User: The target is YhcG N-terminal domain-containing protein, from bacteria.

Target sequence: MLDINFNQIIEMIEKRKNNAYRKVNEEMILLYLEVGKFLYELKENSNYGDKITTKASDFMKNNYPTIKGFTKRNIKRMIQFYSTYKEDEIATPLVTQLSWTNNLLILSGAKSKEERHFYLKLSIKNNYSKRELDRQVYFKI

Starting minibinder: DDDDEEIAINGEFERELAEVIENSSEEEARENMREWFAKFKEKYKDGGEIAKEVLEQAEMFMALLLQ

This is the structural model for those sequences.
Amino acid sequence: MLDINFNQIIEMIEKRKNNAYRKVNEEMILLYLEVGKFLYELKENSNYGDKITTKASDFMKNNYPTIKGFTKRNIKRMIQFYSTYKEDEIATPLVTQLSWTNNLLILSGAKSKEERHFYLKLSIKNNYSKRELDRQVYFKI
Amino acid sequence: DDDDEEIAINGEFERELAEVIENSSEEEARENMREWFAKFKEKYKDGGEIAKEVLEQAEMFMALLLQ
């Protein structure tokens, strides 16, 4: 019972070493939600329809070429990401704790709000890699 | 398929970056990350369209991290 677990100190050190990574990841996910929201609402309120992703991508490429990551494909994903999780108070604090890749895996693999919540919580608890998360989603089916 | 390639490359980026952070002192981490990322980009410089897209994402992430 009094077997002191000094490995907890190692866990504390590793947590702090990864603090900058986690903060950047959180900001990137929040940015994608904000961009996704802006473009989703523009798409819903205009005649542009699916051309919004191309227009946004072309604008970034032509006017801000040093800003990376705003390809047509990734912008389409930002819109889908927002539309899926908008007004979802359970999911929102969870998605910022996962990498973009793990969020995309859950988006493509989960078929319901409840299933998305399940995989979000599982991923955070077990710190799943991309491959392990993919296996869990597919085998549930 | 394109999604599998993206996931593989981005997964490699995430794992290797975490290892660089884990193995670096606070003072050396920024330079070690720069050196590692330069090599990571070189590995994929002649890759297809998916590799280029992943590198664009990675560049933005690294720009924020190294600020």

All structures and binding effects discussed here are computed predictions, not measurements.

The first step puts proline in place of the binder's Glu26. What happens?

Advisor: Glu26, in helix 2, has no lasting contact with the target, and the design ranks about the same. Proline makes none either, so the starting design remains the baseline.

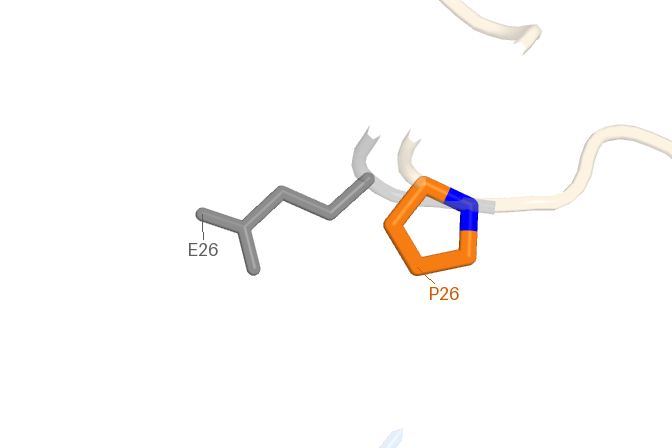
Proline (orange) in place of Glu26 (gray), with no target residue (otherwise blue) near enough to draw. Throughout, dashed lines are the polar contacts of just the one model drawn; only those that persist from model to model count as bonds in the text.

User: What about valine in place of Glu14, in helix 1?

Advisor: Glu14 hydrogen-bonds to the target's Ser99. Predicted affinity falls sharply, and the change is dropped. No reliable binding arrangement emerges, perhaps because valine's side chain cannot make that bond.

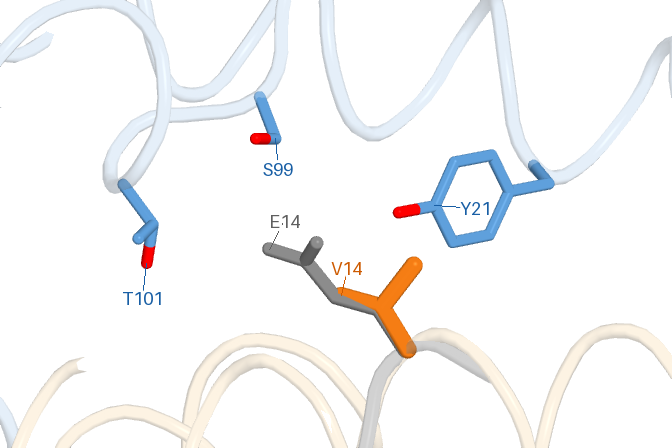
Valine in place of Glu14, overlaid on the earlier pose, with target Tyr21, Ser99 and Thr101.

User: And aspartate in place of Ile7, in the same helix?

Advisor: Ile7 rests against the target's Thr101, Leu105 and Lys130. The variant ranks worse and cannot be placed confidently on the target. A charge probably suits this largely nonpolar contact poorly, and isoleucine stays.

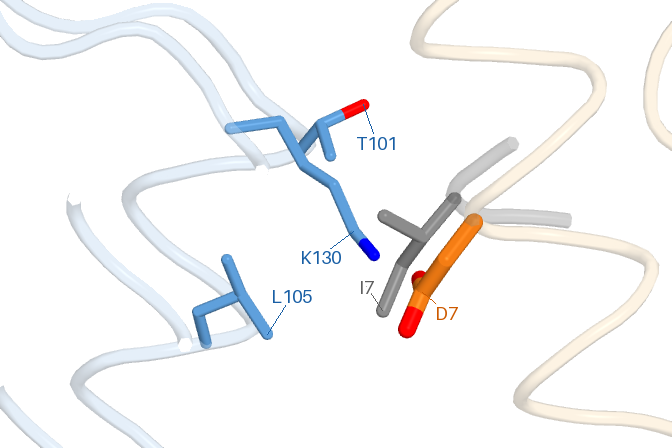
Aspartate in place of Ile7, with target Thr101, Leu105 and Lys130.

User: How does glutamate in place of Asp3 fare?

Advisor: Asp3, early in helix 1, forms salt bridges with the target's Arg73 and Arg77. Predicted affinity is essentially unchanged, so aspartate stays. Glutamate only grazes those arginines and target Ser108, suggesting that firm bridges from here are dispensable.

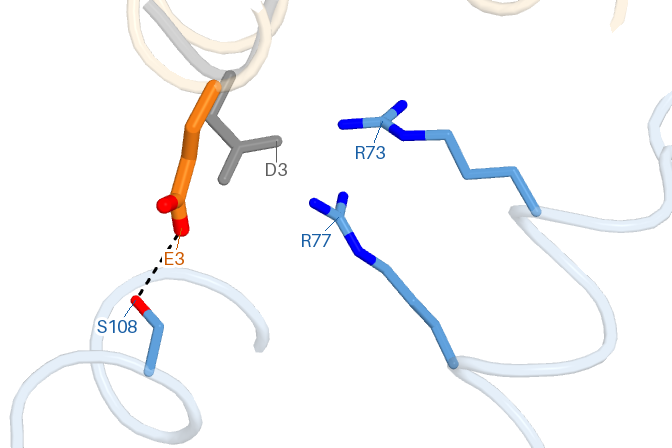
Glutamate in place of Asp3, with target Arg73, Arg77 and Ser108.

User: What does valine in place of Leu64 do?

Advisor: Leu64, in helix 3, lies against the target's Val24 and Met28. The ranking holds level, and the baseline stands. The shorter valine reaches only Val24, so the Met28 contact seems to add little here.

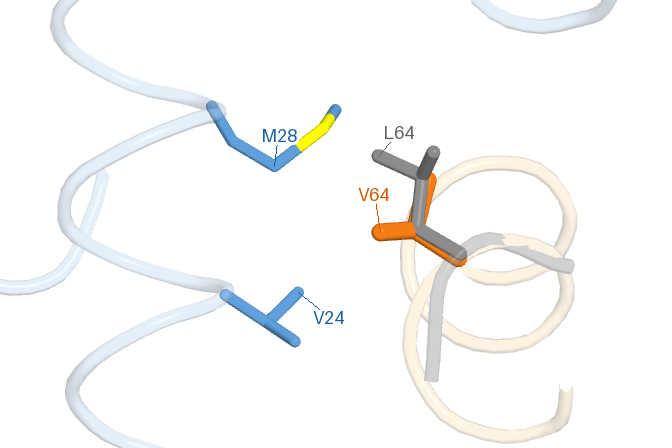
Valine in place of Leu64, with target Val24 and Met28.

User: And arginine in place of Glu14?

Advisor: This removes the glutamate that bonds to target Ser99. The design ranks far worse, has no dependable pose and is discarded. Since both valine and arginine fare badly, the site probably needs a hydrogen-bond acceptor, which neither side chain supplies.

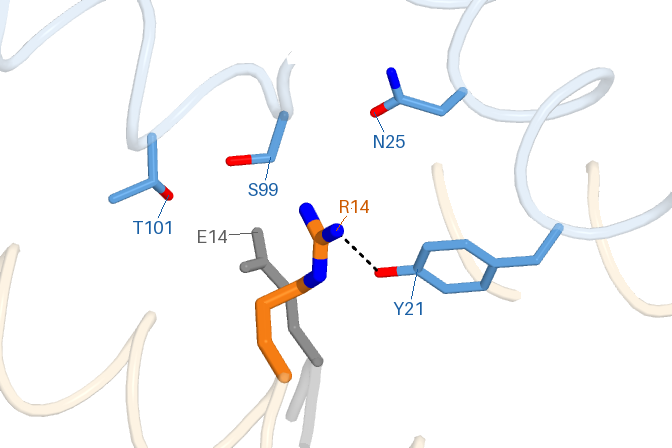
Arginine in place of Glu14, with target Tyr21, Asn25, Ser99 and Thr101.

User: What comes of glutamate in place of Asp4?

Advisor: Asp4, in helix 1, makes no persistent target contact. Predicted affinity stays about the same, as glutamate keeps the charge and likewise finds no steady partner. The baseline is unchanged.

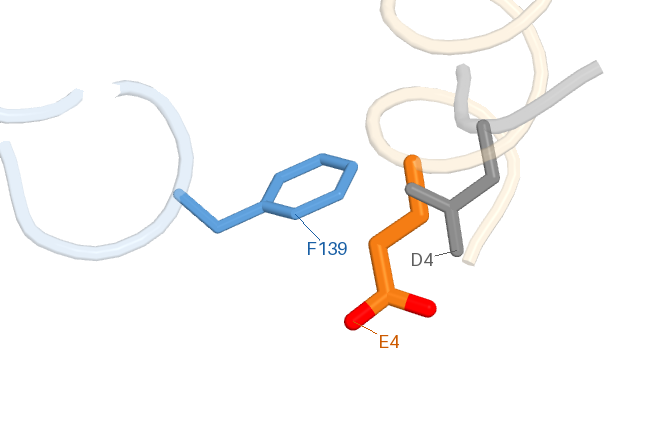
Glutamate in place of Asp4, with target Phe139.

User: The next step puts alanine in place of Glu35. How does it rank?

Advisor: Glu35 sits in helix 2 without a regular target partner. The design ranks better and becomes the baseline. Alanine has no such partner either, but binder Glu6 and Ile7 now meet target Leu104, and binder Asn10 gains a backbone hydrogen bond to target Thr101. Binder Glu53 loses its salt bridge to target Arg73. Alanine favors helices and may steady the fold, though no direct contact explains the gain.

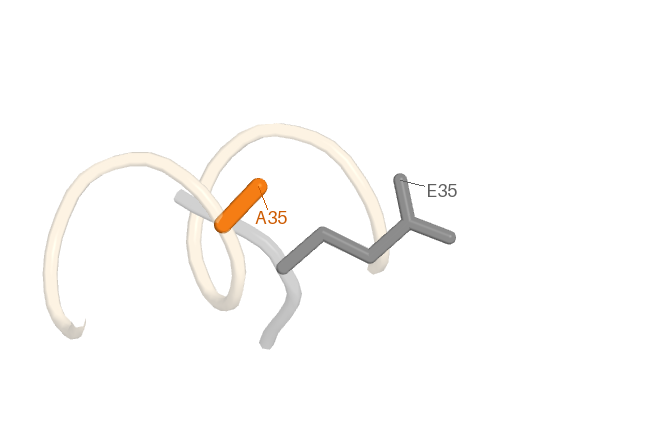
Alanine in place of Glu35, with no target residue near enough to draw.

User: What about aspartate in place of Glu6?

Advisor: From helix 1, Glu6 bridges to the target's Arg73 and Arg77 and leans on Arg73 and Leu104. The change is expected to reduce affinity greatly and is rejected. Aspartate keeps the salt bridges but loses the packing, while binder Ile7 leaves Leu104 and binder Asn10 loses its hydrogen bonds to target Thr101. Length apparently matters beyond charge.

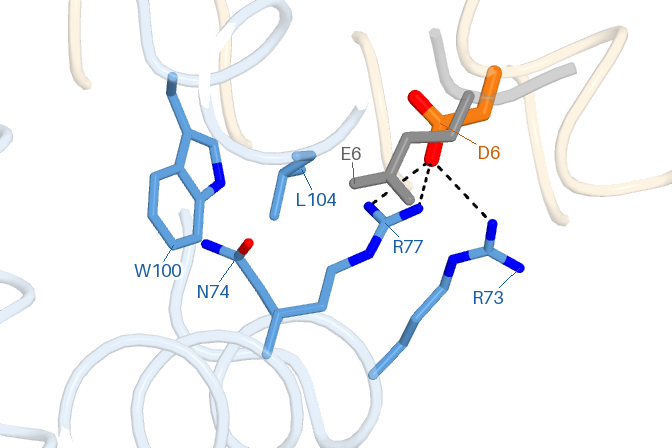
Aspartate in place of Glu6, with target Arg73, Asn74, Arg77, Trp100 and Leu104.

User: And leucine in place of Gln57, in helix 3?

Advisor: Gln57 hydrogen-bonds to the target's Tyr32 and touches its Asn74. Predicted affinity rises sharply, making this the new baseline. Leucine nestles against target Tyr32, Gly69 and Asn74. The pocket seems to reward nonpolar packing over the hydrogen bond, perhaps because burying an amide means stripping away its water.

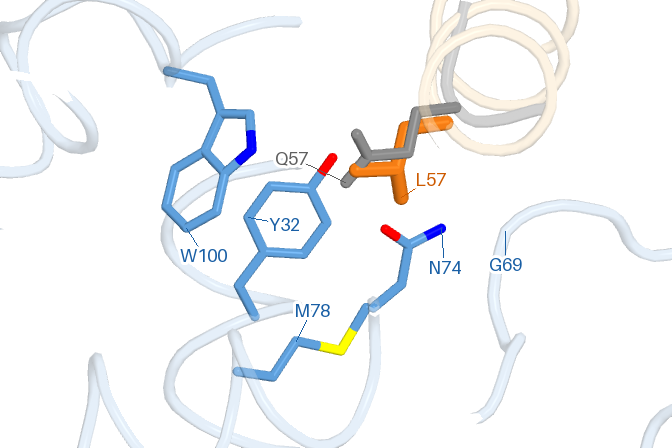
Leucine in place of Gln57, with target Tyr32, Gly69, Asn74, Met78 and Trp100.

User: What happens with valine in place of that Leu57?

Advisor: Compared with leucine, seated against target Tyr32, Gly69 and Asn74, valine ranks worse. It merely brushes those residues and the target's Met28 and Trp100, and binder Glu53 loses a backbone hydrogen bond to Asn74. Valine is nonpolar too, but probably too short to fill the space. Leucine stays.

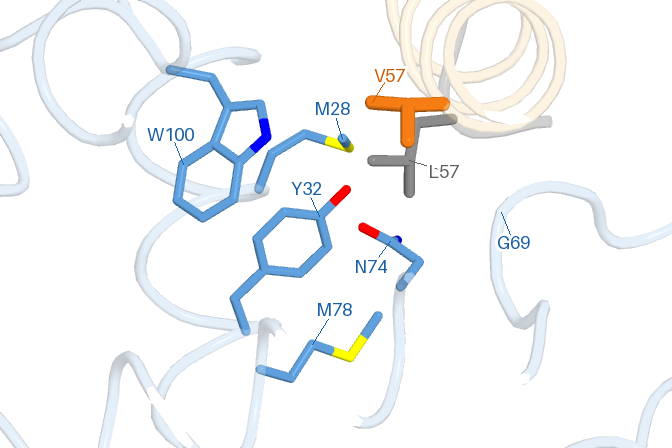
Valine in place of Leu57, with target Met28, Tyr32, Gly69, Asn74, Met78 and Trp100.

User: How about tryptophan in place of Ile7?

Advisor: Ile7 now contacts the target's Leu104 and Leu105. Predicted affinity falls steeply, so isoleucine is kept. Tryptophan retains only Leu105, binder Glu6 loses Leu104, and binder Asn10 and Gly11 lose backbone hydrogen bonds to target Thr101. The bulky ring may push helix 1 out of position.

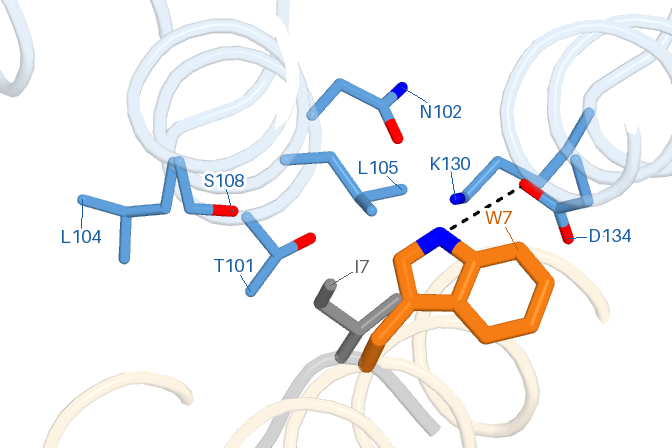
Tryptophan in place of Ile7, with target residues including Thr101, Leu104 and Leu105.

User: And asparagine in place of Ile50?

Advisor: Ile50, in helix 3, presses against the target's Arg73. This variant ranks far worse and is set aside. Asparagine hydrogen-bonds to Arg73 instead. Despite some new contacts elsewhere, binder Asp3 loses its bridge to that arginine, and binder Glu6 and Ile7 lose target Leu104. Isoleucine may hold the arginine in a position that suits helix 1.

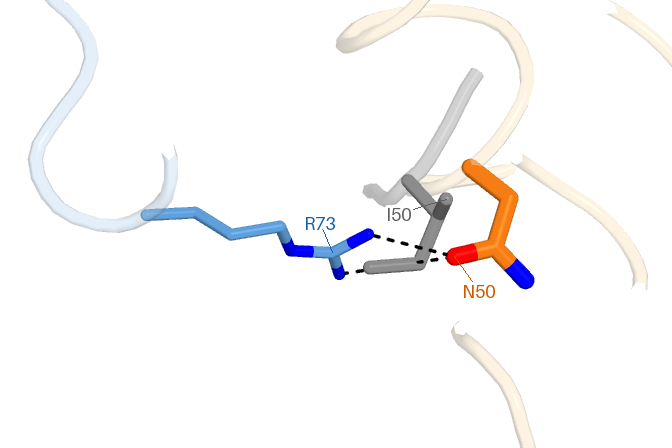
Asparagine in place of Ile50, with target Arg73.

User: What does aspartate in place of Glu6 do on the present baseline?

Advisor: Glu6 still pairs with target Arg73 and Arg77 and touches Leu104. Again, predicted affinity falls a long way, and glutamate stays. Aspartate bridges to and lies against both arginines but misses Leu104, and binder Asn10 loses its backbone bond to target Thr101. This supports the inference that reach matters.

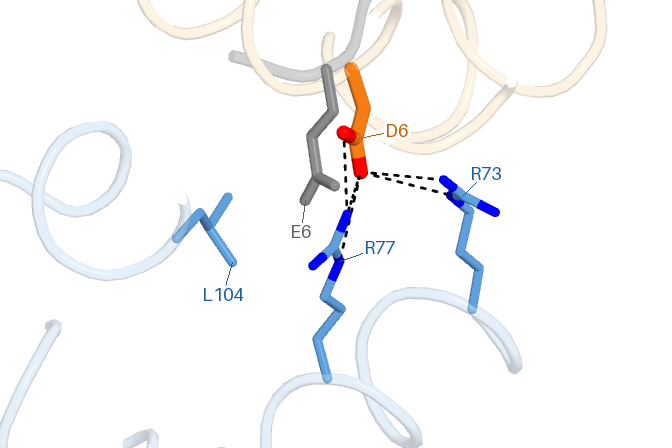
Aspartate in place of Glu6, with target Arg73, Arg77 and Leu104.

User: What about valine in place of Phe61?

Advisor: Phe61, in helix 3, spans the target's Tyr21, Val24, Asn25 and Met28. The change is expected to reduce affinity and is not kept. Valine reaches only Met28. Binder Leu65 picks up Tyr21, but apparently cannot make up for the ring's broad surface.

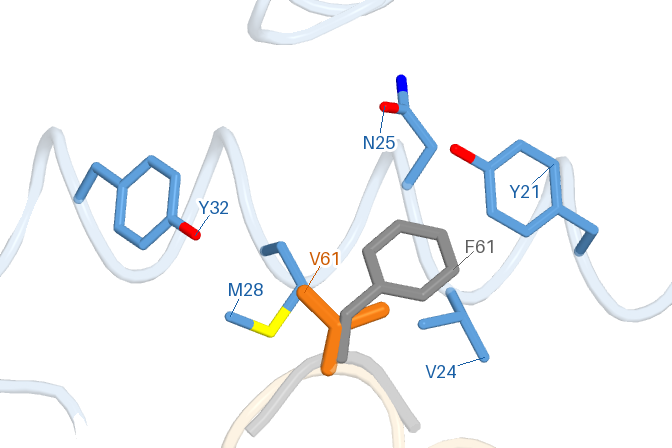
Valine in place of Phe61, with target Tyr21, Val24, Asn25, Met28 and Tyr32.

User: And aspartate in place of Ile7 on this baseline?

Advisor: Ile7 sits against target Leu104 and Leu105. This time the design ranks far worse, with no trustworthy pose, and the baseline holds. Together with the tryptophan result, this suggests that the leucines need a nonpolar partner of moderate size.

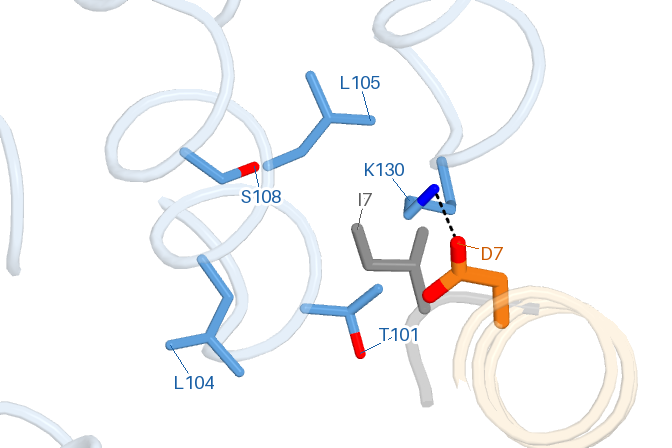
Aspartate in place of Ile7, with target Thr101, Leu104, Leu105, Ser108 and Lys130.

User: How does aspartate in place of Glu53 fare?

Advisor: Glu53, in helix 3, touches the target's Thr71 and Arg73, hydrogen-bonds to Thr71 and has a backbone hydrogen bond to target Asn74. The change is expected to enhance affinity and joins the baseline. Aspartate keeps everything except the Arg73 contact. The shorter chain may hold Thr71 at less cost in flexibility, though the contacts alone do not explain the gain.

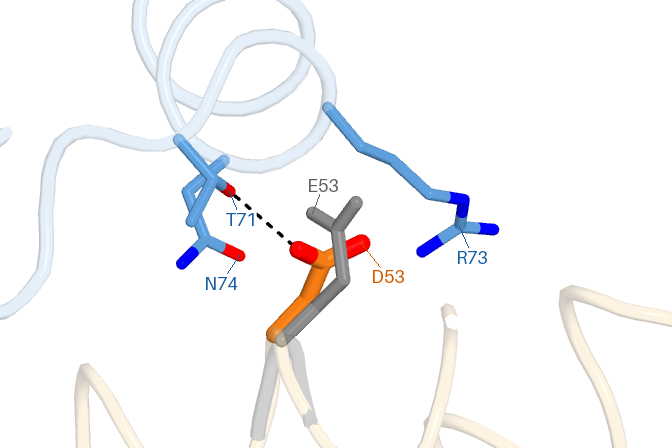
Aspartate in place of Glu53, with target Thr71, Arg73 and Asn74.

User: And serine in place of Glu56?

Advisor: Glu56, in helix 3, lies along the target's loop at Lys68, Gly69 and Thr71, and hydrogen-bonds to Gly69's backbone. The ranking is about the same, so glutamate stays. Serine loses the packing but keeps that bond and adds a backbone-to-backbone one with Gly69, which may compensate.

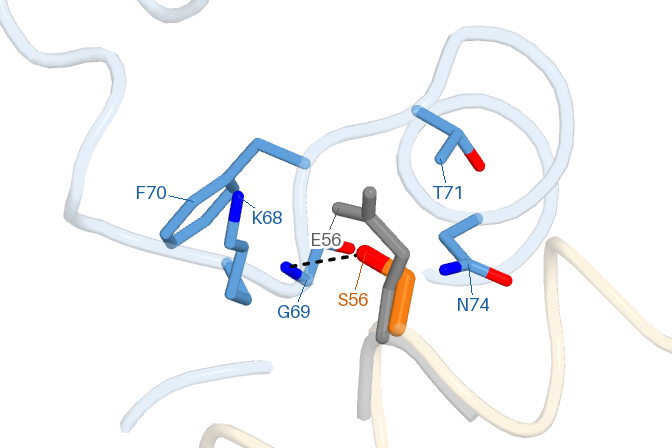
Serine in place of Glu56, with target Lys68, Gly69, Phe70, Thr71 and Asn74.

User: Which design is best overall?

Advisor: It carries alanine in place of Glu35, leucine in place of Gln57 and aspartate in place of Glu53. It ranks far better than the start, and its interface is predicted with confidence.

Final sequence: DDDDEEIAINGEFERELAEVIENSSEEEARENMRAWFAKFKEKYKDGGEIAKDVLELAEMFMALLLQ

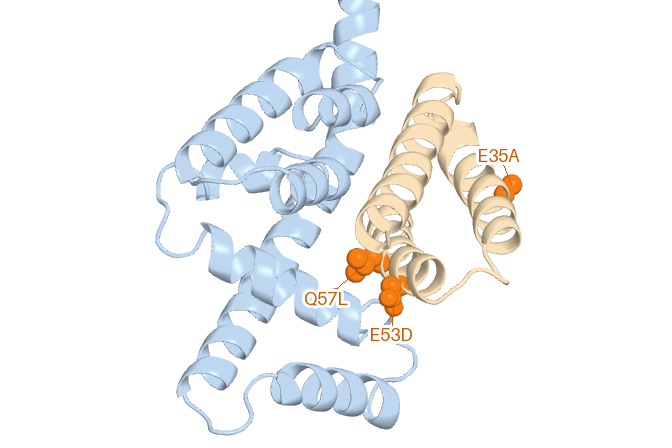
The final complex, with the target pale blue, the binder pale orange and the changed side chains as orange spheres.

User: What does this target want from a binder?

Advisor: In binder helix 1, the predictions favor glutamate at position 6, long enough to reach target Leu104 while pairing with Arg73 and Arg77. They favor a medium-sized nonpolar residue at 7, against target Leu104 and Leu105, and glutamate at 14, which in the final design hydrogen-bonds to target Ser99, Thr101 and the Trp100 backbone.

In helix 3, they favor isoleucine at 50 against target Arg73, aspartate at 53 bonding to target Thr71, leucine at 57 beside target Tyr32, and phenylalanine at 61 across target Tyr21, Val24, Asn25 and Met28. Away from the interface, alanine is preferred to glutamate at 35. Binder positions 3, 4, 26, 56 and 64 tolerate the changes tried.

The predictions argue against shortening the side chain at 6, placing valine at 57 or 61, putting an acid or a bulky ring at 7, swapping the acid at 14 for valine or arginine, and trading the packing at 50 for a hydrogen bond.